# Editing a nanobody against a DUF2007 protein

The target is a small DUF2007 domain-containing protein from Psychroflexus. Its site combines beta strands, which offer backbone hydrogen bonds, with a helical surface of charged and hydrophobic side chains.

Target sequence: MEIKIFTTTSKVELMGIKNLLMSEDIDCFEKDKMDSSYAGIFGQYELFVSKNNEDQAKAIIEKFQKS

Starting nanobody: QVQLVESGGGVVQPGRSLRLSCAASGFTVSLYEMGWYRQAPGKQRELVASIELFTTDTYYADSVKGRFTISRDNSKNTMYLQMNSLKPEDTAVYYCAKIDYYYNSDDYIVWGQGTQVTVSS

Computed backbone of the complex, before any changes:
């Protein structure tokens, strides 16, 4: 079962986060949400991981995005 | 031990403003998609506004765009809904929500208890 852990309108940012997670041995995949009813006006790409990896993935992303 | 506690509801005249608060415990609000839903008597609960994890990207239902603003204060682990130019149609119980969005499956939502907002002359 896979859960959303990231969303962005930038393909470059998406690929960067995917590569970061892969470097930590976390499998992930993307969804292009062109037709999602819950999409809103943000986040053209969504990134998913196994539920078992949710906390680890979010921690990695949080550290990476720290300003 | 995930808990969401709403506050700030009340009875107000049309055109007035209210700010709803959602104090979260047991998790960090910025790491999850969070939202405000509302349910008027006899109607289904509907999404009003949401804010994405990690960012300040937001969504609004068409009926509230330009009048409502969702935000969060990470230092207080609290989400807000600023509701301006309130109309009788905004009368509902408002619920804070923590949203787990699953691929090809139903979302899992943790709800607060709700706070009543009544807009009447």
């Amino acid at each position: 079962m896979e859960i959303k852990i990231f969303t962005t309108t930038s393909k470059v940012e998406l690929m960067g986060i995917k590569n970061l997670l892969m470097s930590e041995d976390i499998d992930c995949f993307e969804k292009d949400k062109m037709d999602s009813s819950y999409a809103g006006i943000f986040g053209q790409y969504e990134l998913f991981v196994s539920k078992n990896n949710e906390d680890q993935a979010k921690a990695i992303i949080e550290k990476f995005q720290k300003s | 031990q995930v808990q969401l506690v709403e506050s700030g509801g009340g009875v107000v005249q049309p055109g007035r403003s209210l700010r709803l608060s959602c104090a979260a415990s047991g998790f960090t609000v910025s790491l999850y998609e969070m939202g405000w839903y509302r349910q008027a008597p006899g109607k289904q609960r509907e999404l009003v506004a949401s804010i994405e994890l990690f960012t300040t990207d937001t969504y609004y239902a068409d009926s509230v765009k330009g009048r409502f603003t969702i935000s969060r204060d990470n230092s207080k682990n609290t989400m807000y809904l600023q509701m301006n130019s309130l109309k009788p149609e905004d009368t509902a119980v408002y619920y804070c929500a923590k949203i787990d969005y699953y691929y090809n499956s139903d979302d899992y939502i943790v709800w607060g208890q709700g706070t009543q907002v009544t807009v009447s002359s």

Each step edits the running best, initially this nanobody. Residues are numbered sequentially along each chain, not by an antibody scheme, and CDR1 to CDR3 are the binder's variable loops. All structures and outcomes here are computed predictions, untested by experiment.

## 1. Asp57 to Trp

The binder's Asp57, in CDR2, only grazes target Phe42. With Trp here, predicted binding is about as strong as in the running best, and the edit is not kept.

The indole rests against target Thr7 and Thr9, while binder Tyr101 loses contact with target Phe48. These changes may offset each other.

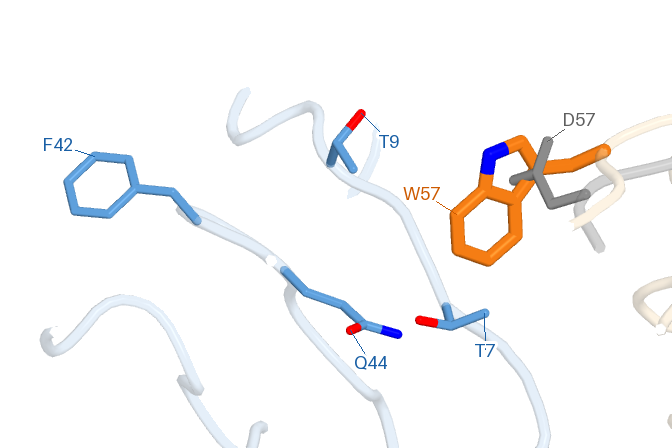
Asp57 to Trp near target Thr7, Thr9 and Phe42, with the old side chain gray, the new one orange and target residues blue. The close-ups each come from a single predicted structure, whose polar contacts are dashed; the text goes by what most predictions agree on, which may be fewer bonds.

## 2. Tyr32 to His and Tyr103 to Ile

In CDR1, Tyr32 brushes target Glu54, Asp55 and Lys58. In CDR3, Tyr103 makes a backbone-to-backbone hydrogen bond with target Glu2 and lies against Phe29, Lys31 and Phe48. The predicted outcome is essentially unchanged affinity, so neither edit is kept.

His32 hydrogen-bonds to target Lys58. Ile103 retains the backbone bond and touches target Glu2 and Phe48, while binder Tyr101 leaves Phe48. The new bond may balance lost packing.

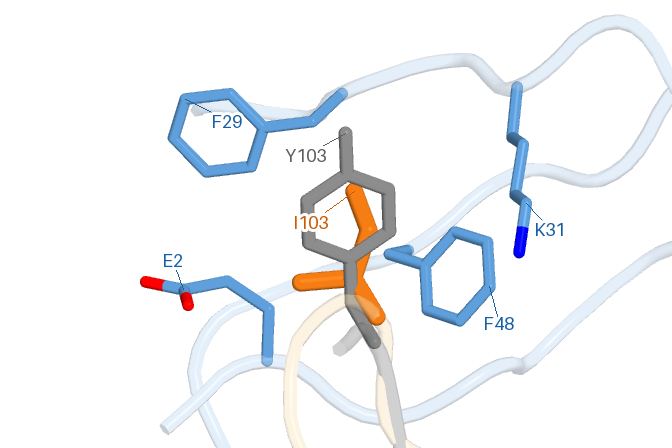
Tyr103 to Ile beside target Glu2, Phe29, Lys31 and Phe48.

## 3. Phe54 to Met and Asp100 to Tyr

Phe54, in CDR2, covers the target's helical Lys58, Ile61, Glu62 and Gln65. Asp100, in CDR3, touches target Ile3 near the like-charged Glu54. The pair seems to diminish predicted affinity and is dropped.

The variant cannot be placed reliably on the target, so contacts cannot tell us which edit is responsible.

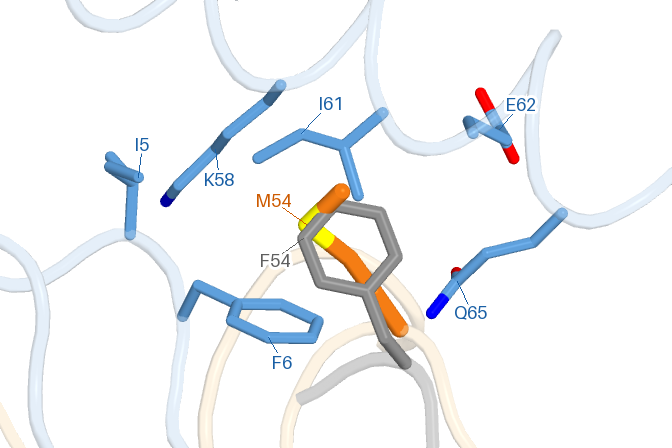
Phe54 to Met with target Lys58, Ile61, Glu62 and Gln65.

## 4. Tyr103 to Arg

Binder Tyr103 lies on target Phe29, Lys31 and Phe48. In the Arg variant, modelled binding roughly matches the running best, which stays.

Arg103 keeps the backbone bond to target Glu2, adds a salt bridge to it, and still touches Phe29 and Phe48. Binder Tyr101 again loses target Phe48. Tolerance of both Ile and Arg suggests that backbone pairing matters more here than an aromatic ring.

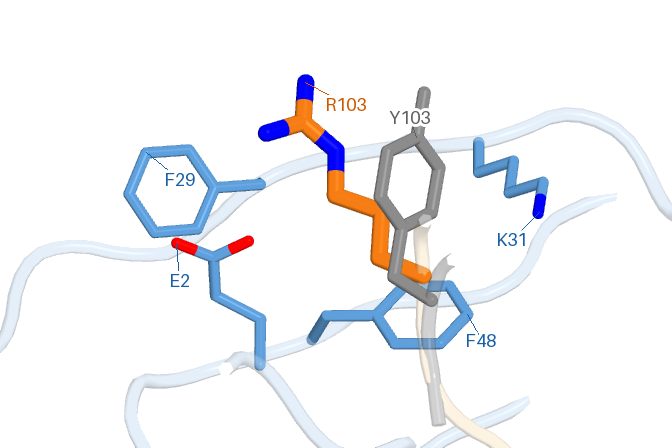
Tyr103 to Arg beside target Glu2, Phe29, Lys31 and Phe48.

## 5. Phe54 to Ile and Asp100 to Ile

Binder Phe54 sits on the target helix, and Asp100 against target Ile3. For this pair, the prediction is a large loss of affinity, and both edits are discarded.

No dependable bound arrangement emerges. Branched Ile may fit the helix less well than a flat ring, but this step alone cannot separate the edits.

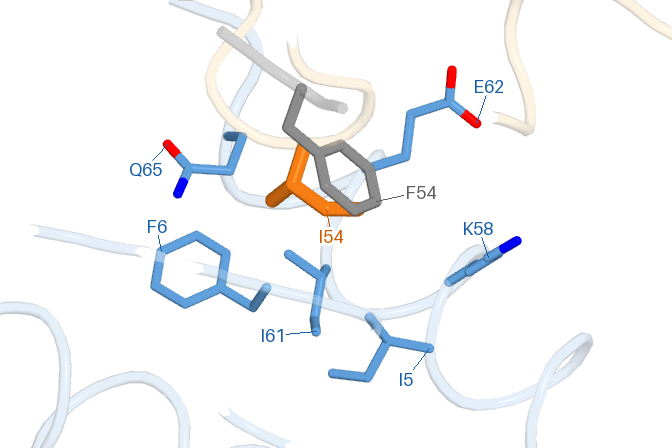
Phe54 to Ile with target Lys58, Ile61, Glu62 and Gln65.

## 6. Leu31 to Tyr and Tyr102 to Phe

Leu31, in CDR1, hydrogen-bonds through its backbone to target Lys58 and touches Glu62. Tyr102, in CDR3, rests on target Met1 and Ile3. Together the edits appear to cut computed affinity sharply and are rejected.

The binder's placement becomes uncertain. Added bulk at 31, the missing hydroxyl at 102, or both could be the cause.

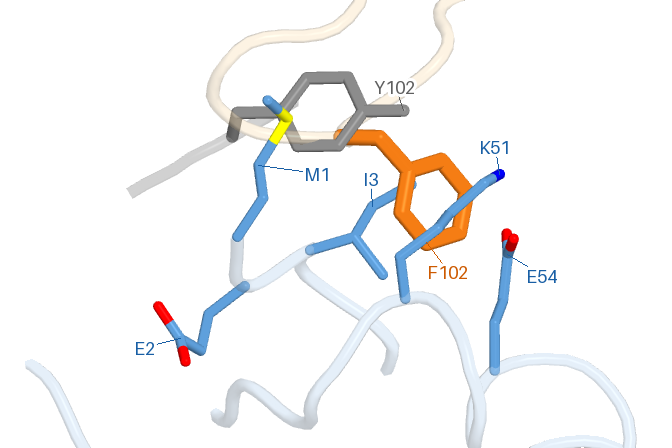
Tyr102 to Phe, laid onto the earlier design's pose, near target Met1, Glu2 and Ile3.

## 7. Asp100 to Ile

Binder Asp100 contacts target Ile3, close to the negative Glu54. With Ile alone, binding is expected to be about as strong as before, so the running best stands.

Ile100 still touches target Ile3. Binder Tyr32 gains a hydrogen bond to target Glu54, binder Tyr59 reaches target Phe42, and binder Tyr103 bonds through its backbone to target Lys31, though binder Tyr101 loses target Phe48. This neutral result points to Phe54 to Ile as the likelier cause of the loss in step 5.

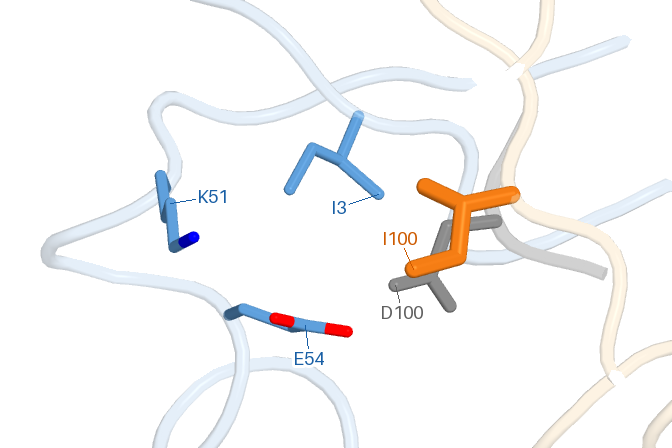
Asp100 to Ile near target Ile3, Lys51 and Glu54.

## 8. Leu53 to Arg and Tyr101 to Asp

Leu53, in CDR2, touches target Ile5. Tyr101, in CDR3, pairs backbones with target Lys4, lies against Lys4 and Phe48, and hydrogen-bonds to Lys31. The predicted outcome is a steep drop in affinity, and neither edit is retained.

The model gives no trustworthy complex. Both edits put charge where uncharged side chains pack, which is plausibly costly, but their shares are unknown.

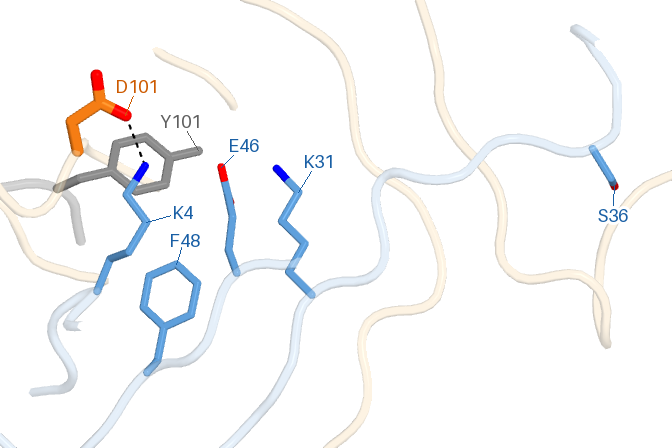
Tyr101 to Asp with target Lys4, Lys31 and Phe48.

## 9. Asp107 to Tyr

Asp107, in CDR3, has no persistent contact with the target. Tyr seems to enhance predicted affinity, and this variant becomes the running best.

Tyr107 makes no lasting contact either, but binder Ser105 and the Tyr103 backbone now hydrogen-bond to target Lys31. The benefit is probably indirect, perhaps through the shape of the loop.

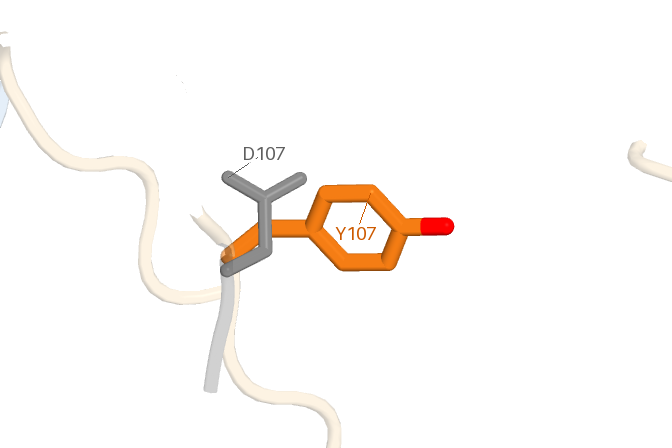
Asp107 to Tyr, with no target residue near enough to draw.

## 10. Tyr32 to His and Asp57 to Thr

Binder Tyr32 skims target Glu54 and Lys58, and binder Asp57 skims target Phe42. In this variant, modelled binding is stronger than in the running best, and both edits carry forward.

His32 hydrogen-bonds to target Lys58, while Thr57 has no consistent partner. Binder Tyr102 gains target Glu2, and binder Glu33 loses target Phe42. The His32 bond may help, but it also appears in step 2 without a net gain, so neither edit earns sole credit.

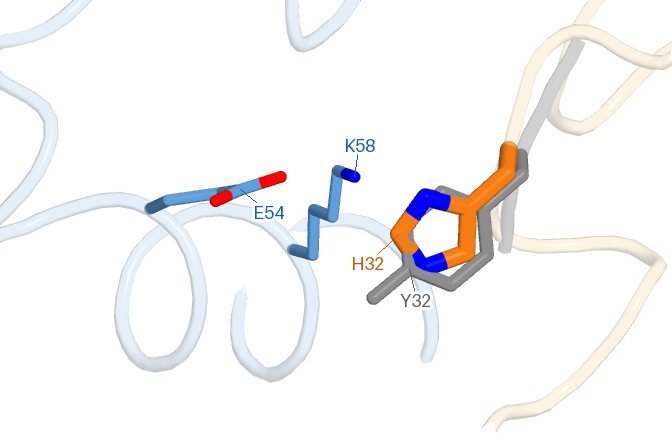
Tyr32 to His beside target Glu54 and Lys58.

## 11. Asn104 to Asp

Asn104, in CDR3, lightly contacts target Lys31. For Asp, the prediction is a loss of affinity, so Asn stays.

Asp104 finds no stable partner. Binder Asp100 loses a salt bridge to target Lys51, and binder Tyr102 leaves target Glu2. The added charge may unsettle the loop.

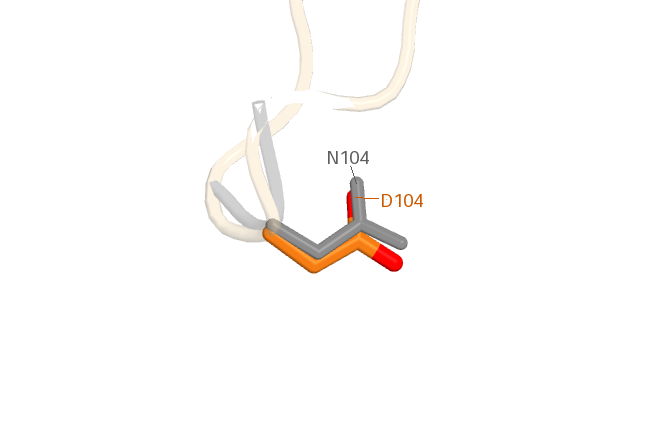
Asn104 to Asp, with no target residue close enough to show.

## 12. Phe54 to Gln

Binder Phe54 now covers target Lys58, Ile61 and Glu62. Gln appears to diminish computed affinity greatly and is rejected.

Gln54 touches target Phe6 instead of the helix. Binder Glu33 and Leu53 gain target Phe42 and Lys4 respectively, while binder Tyr101 loses target Phe48. Since the variants carrying Met or Ile also fare poorly, the helix probably favors a broad aromatic face over hydrophobicity alone.

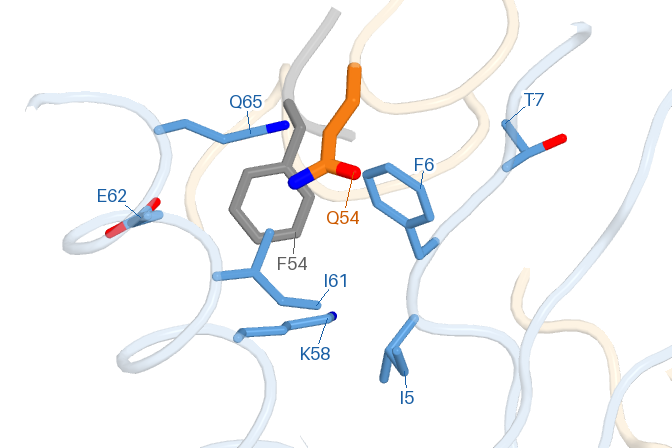
Phe54 to Gln with target Phe6, Lys58, Ile61 and Glu62.

## 13. Tyr102 to Phe and Tyr103 to Ser

Binder Tyr102 lies along target Met1, Glu2 and Ile3. Binder Tyr103 covers target Phe29, Lys31 and Phe48, with backbone bonds to Glu2 and Lys31. With both edits, predicted binding is far weaker than in the running best, which stands.

No convincing placement is found. Ser may be too small to pack as Tyr, Ile and Arg do. However, Tyr102 to Phe also features in step 6, so the lost hydroxyl is another suspect.

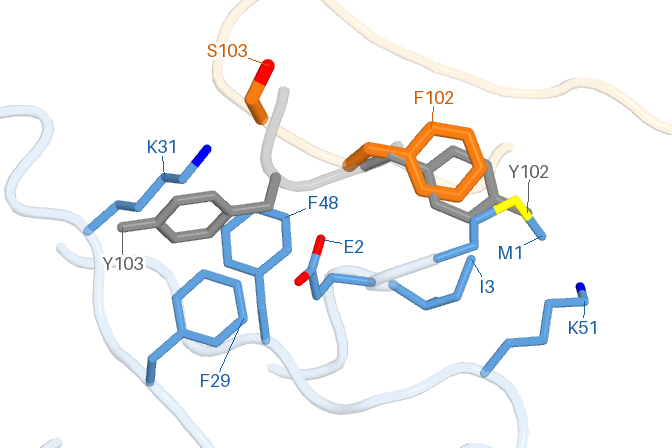
Tyr102 to Phe and Tyr103 to Ser near target Met1, Glu2, Ile3, Phe29 and Phe48.

## 14. Leu31 to His and Ser105 to Gly

Binder Leu31 touches target Glu62 and bonds through its backbone to Lys58. Ser105, in CDR3, hydrogen-bonds to target Lys31. The predicted outcome is a gain of affinity, and both edits join the running best.

His31 keeps the backbone bond, lies against target Lys58 and Glu62, and hydrogen-bonds to Glu62. Gly105 only brushes target Lys31. Binder His32 loses its bond to target Lys58, Asp100 its salt bridge to target Lys51, and Tyr101 its contact with target Phe48. A compact polar ring may suit the charged helix, though Gly could also help by relaxing CDR3.

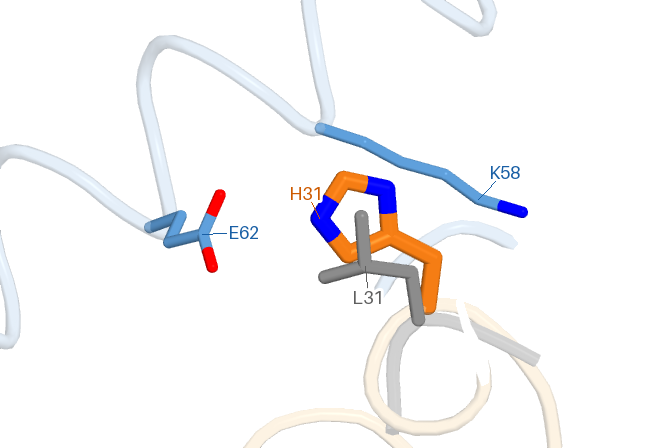
Leu31 to His beside target Lys58 and Glu62.

## 15. Glu52 to Leu and Thr57 to Arg

In CDR2, Glu52 now touches target Thr7 and Phe42, and Thr57 also meets that Phe42. The pair seems to reduce modelled affinity and is dropped.

Leu52 retains only target Thr7, and Arg57 merely grazes target Thr7, Thr8 and Thr9. Lost packing around target Phe42 is a plausible cause.

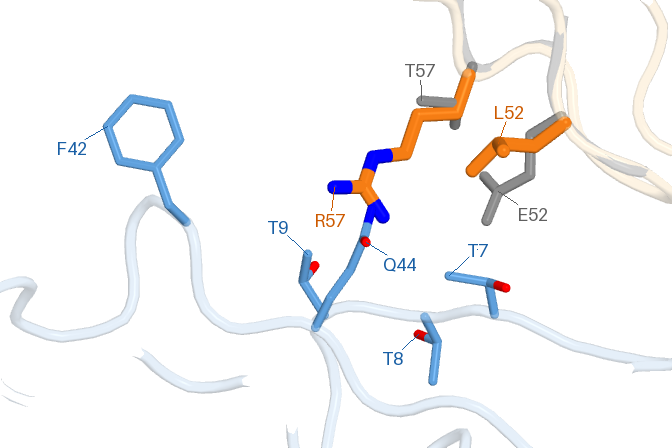
Glu52 to Leu and Thr57 to Arg near target Thr7, Thr8, Thr9 and Phe42.

## 16. Glu33 to Gln and Glu52 to Asp

Glu33, in CDR1, touches target Phe42, while binder Glu52 touches target Thr7 and Phe42. In this variant, expected binding is much weaker than in the running best, and neither edit is kept.

The bound arrangement is too uncertain to read. Both glutamates form salt bridges with target Lys4 in the starting design, so charge and reach may matter, although those bridges are not evident in the running best.

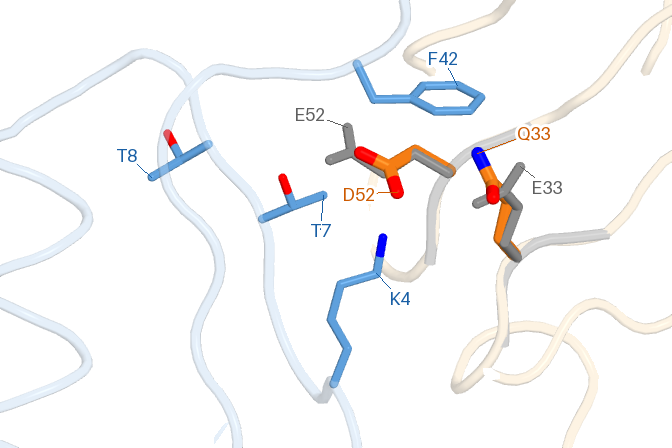
Glu33 to Gln and Glu52 to Asp, laid onto the earlier design's pose, near target Lys4, Thr7 and Phe42.

## The final design and what the target favors

The overall best comes from step 14 and carries Leu31 to His, Tyr32 to His, Asp57 to Thr, Ser105 to Gly and Asp107 to Tyr. It is predicted to bind far better than the start, with moderate confidence in its interface.

Final sequence: QVQLVESGGGVVQPGRSLRLSCAASGFTVSHHEMGWYRQAPGKQRELVASIELFTTTTYYADSVKGRFTISRDNSKNTMYLQMNSLKPEDTAVYYCAKIDYYYNGDYYIVWGQGTQVTVSS

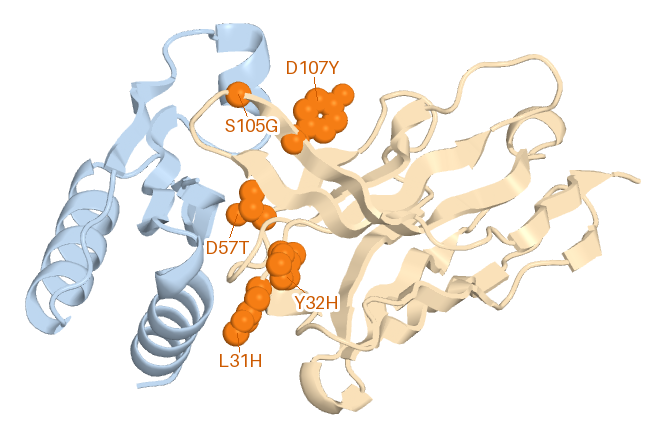
The final complex, with the target pale blue, the binder pale orange and side chains that differ from the start as orange spheres.

The predictions favor a CDR3 that pairs with the target's strand, joining binder Tyr101 and Tyr103 to the backbones of target Lys4 and Glu2. Position 103 appears to accept other sizeable side chains, and position 100 tolerates Ile. Against the helix, the models prefer aromatic Phe at binder position 54, with a hydrogen-bonding His at 31 a plausible help. Binder Glu33, Ser50, Glu52, Thr57 and Tyr59 gather around target Phe42, while Tyr107 helps from outside the interface.

The predictions argue against replacing binder Phe54 or placing Asp at 104. On the weaker evidence of paired edits, they also discourage charging positions 53 and 101, removing the Tyr102 hydroxyl, shrinking 103 to Ser, and altering the glutamates at 33 and 52.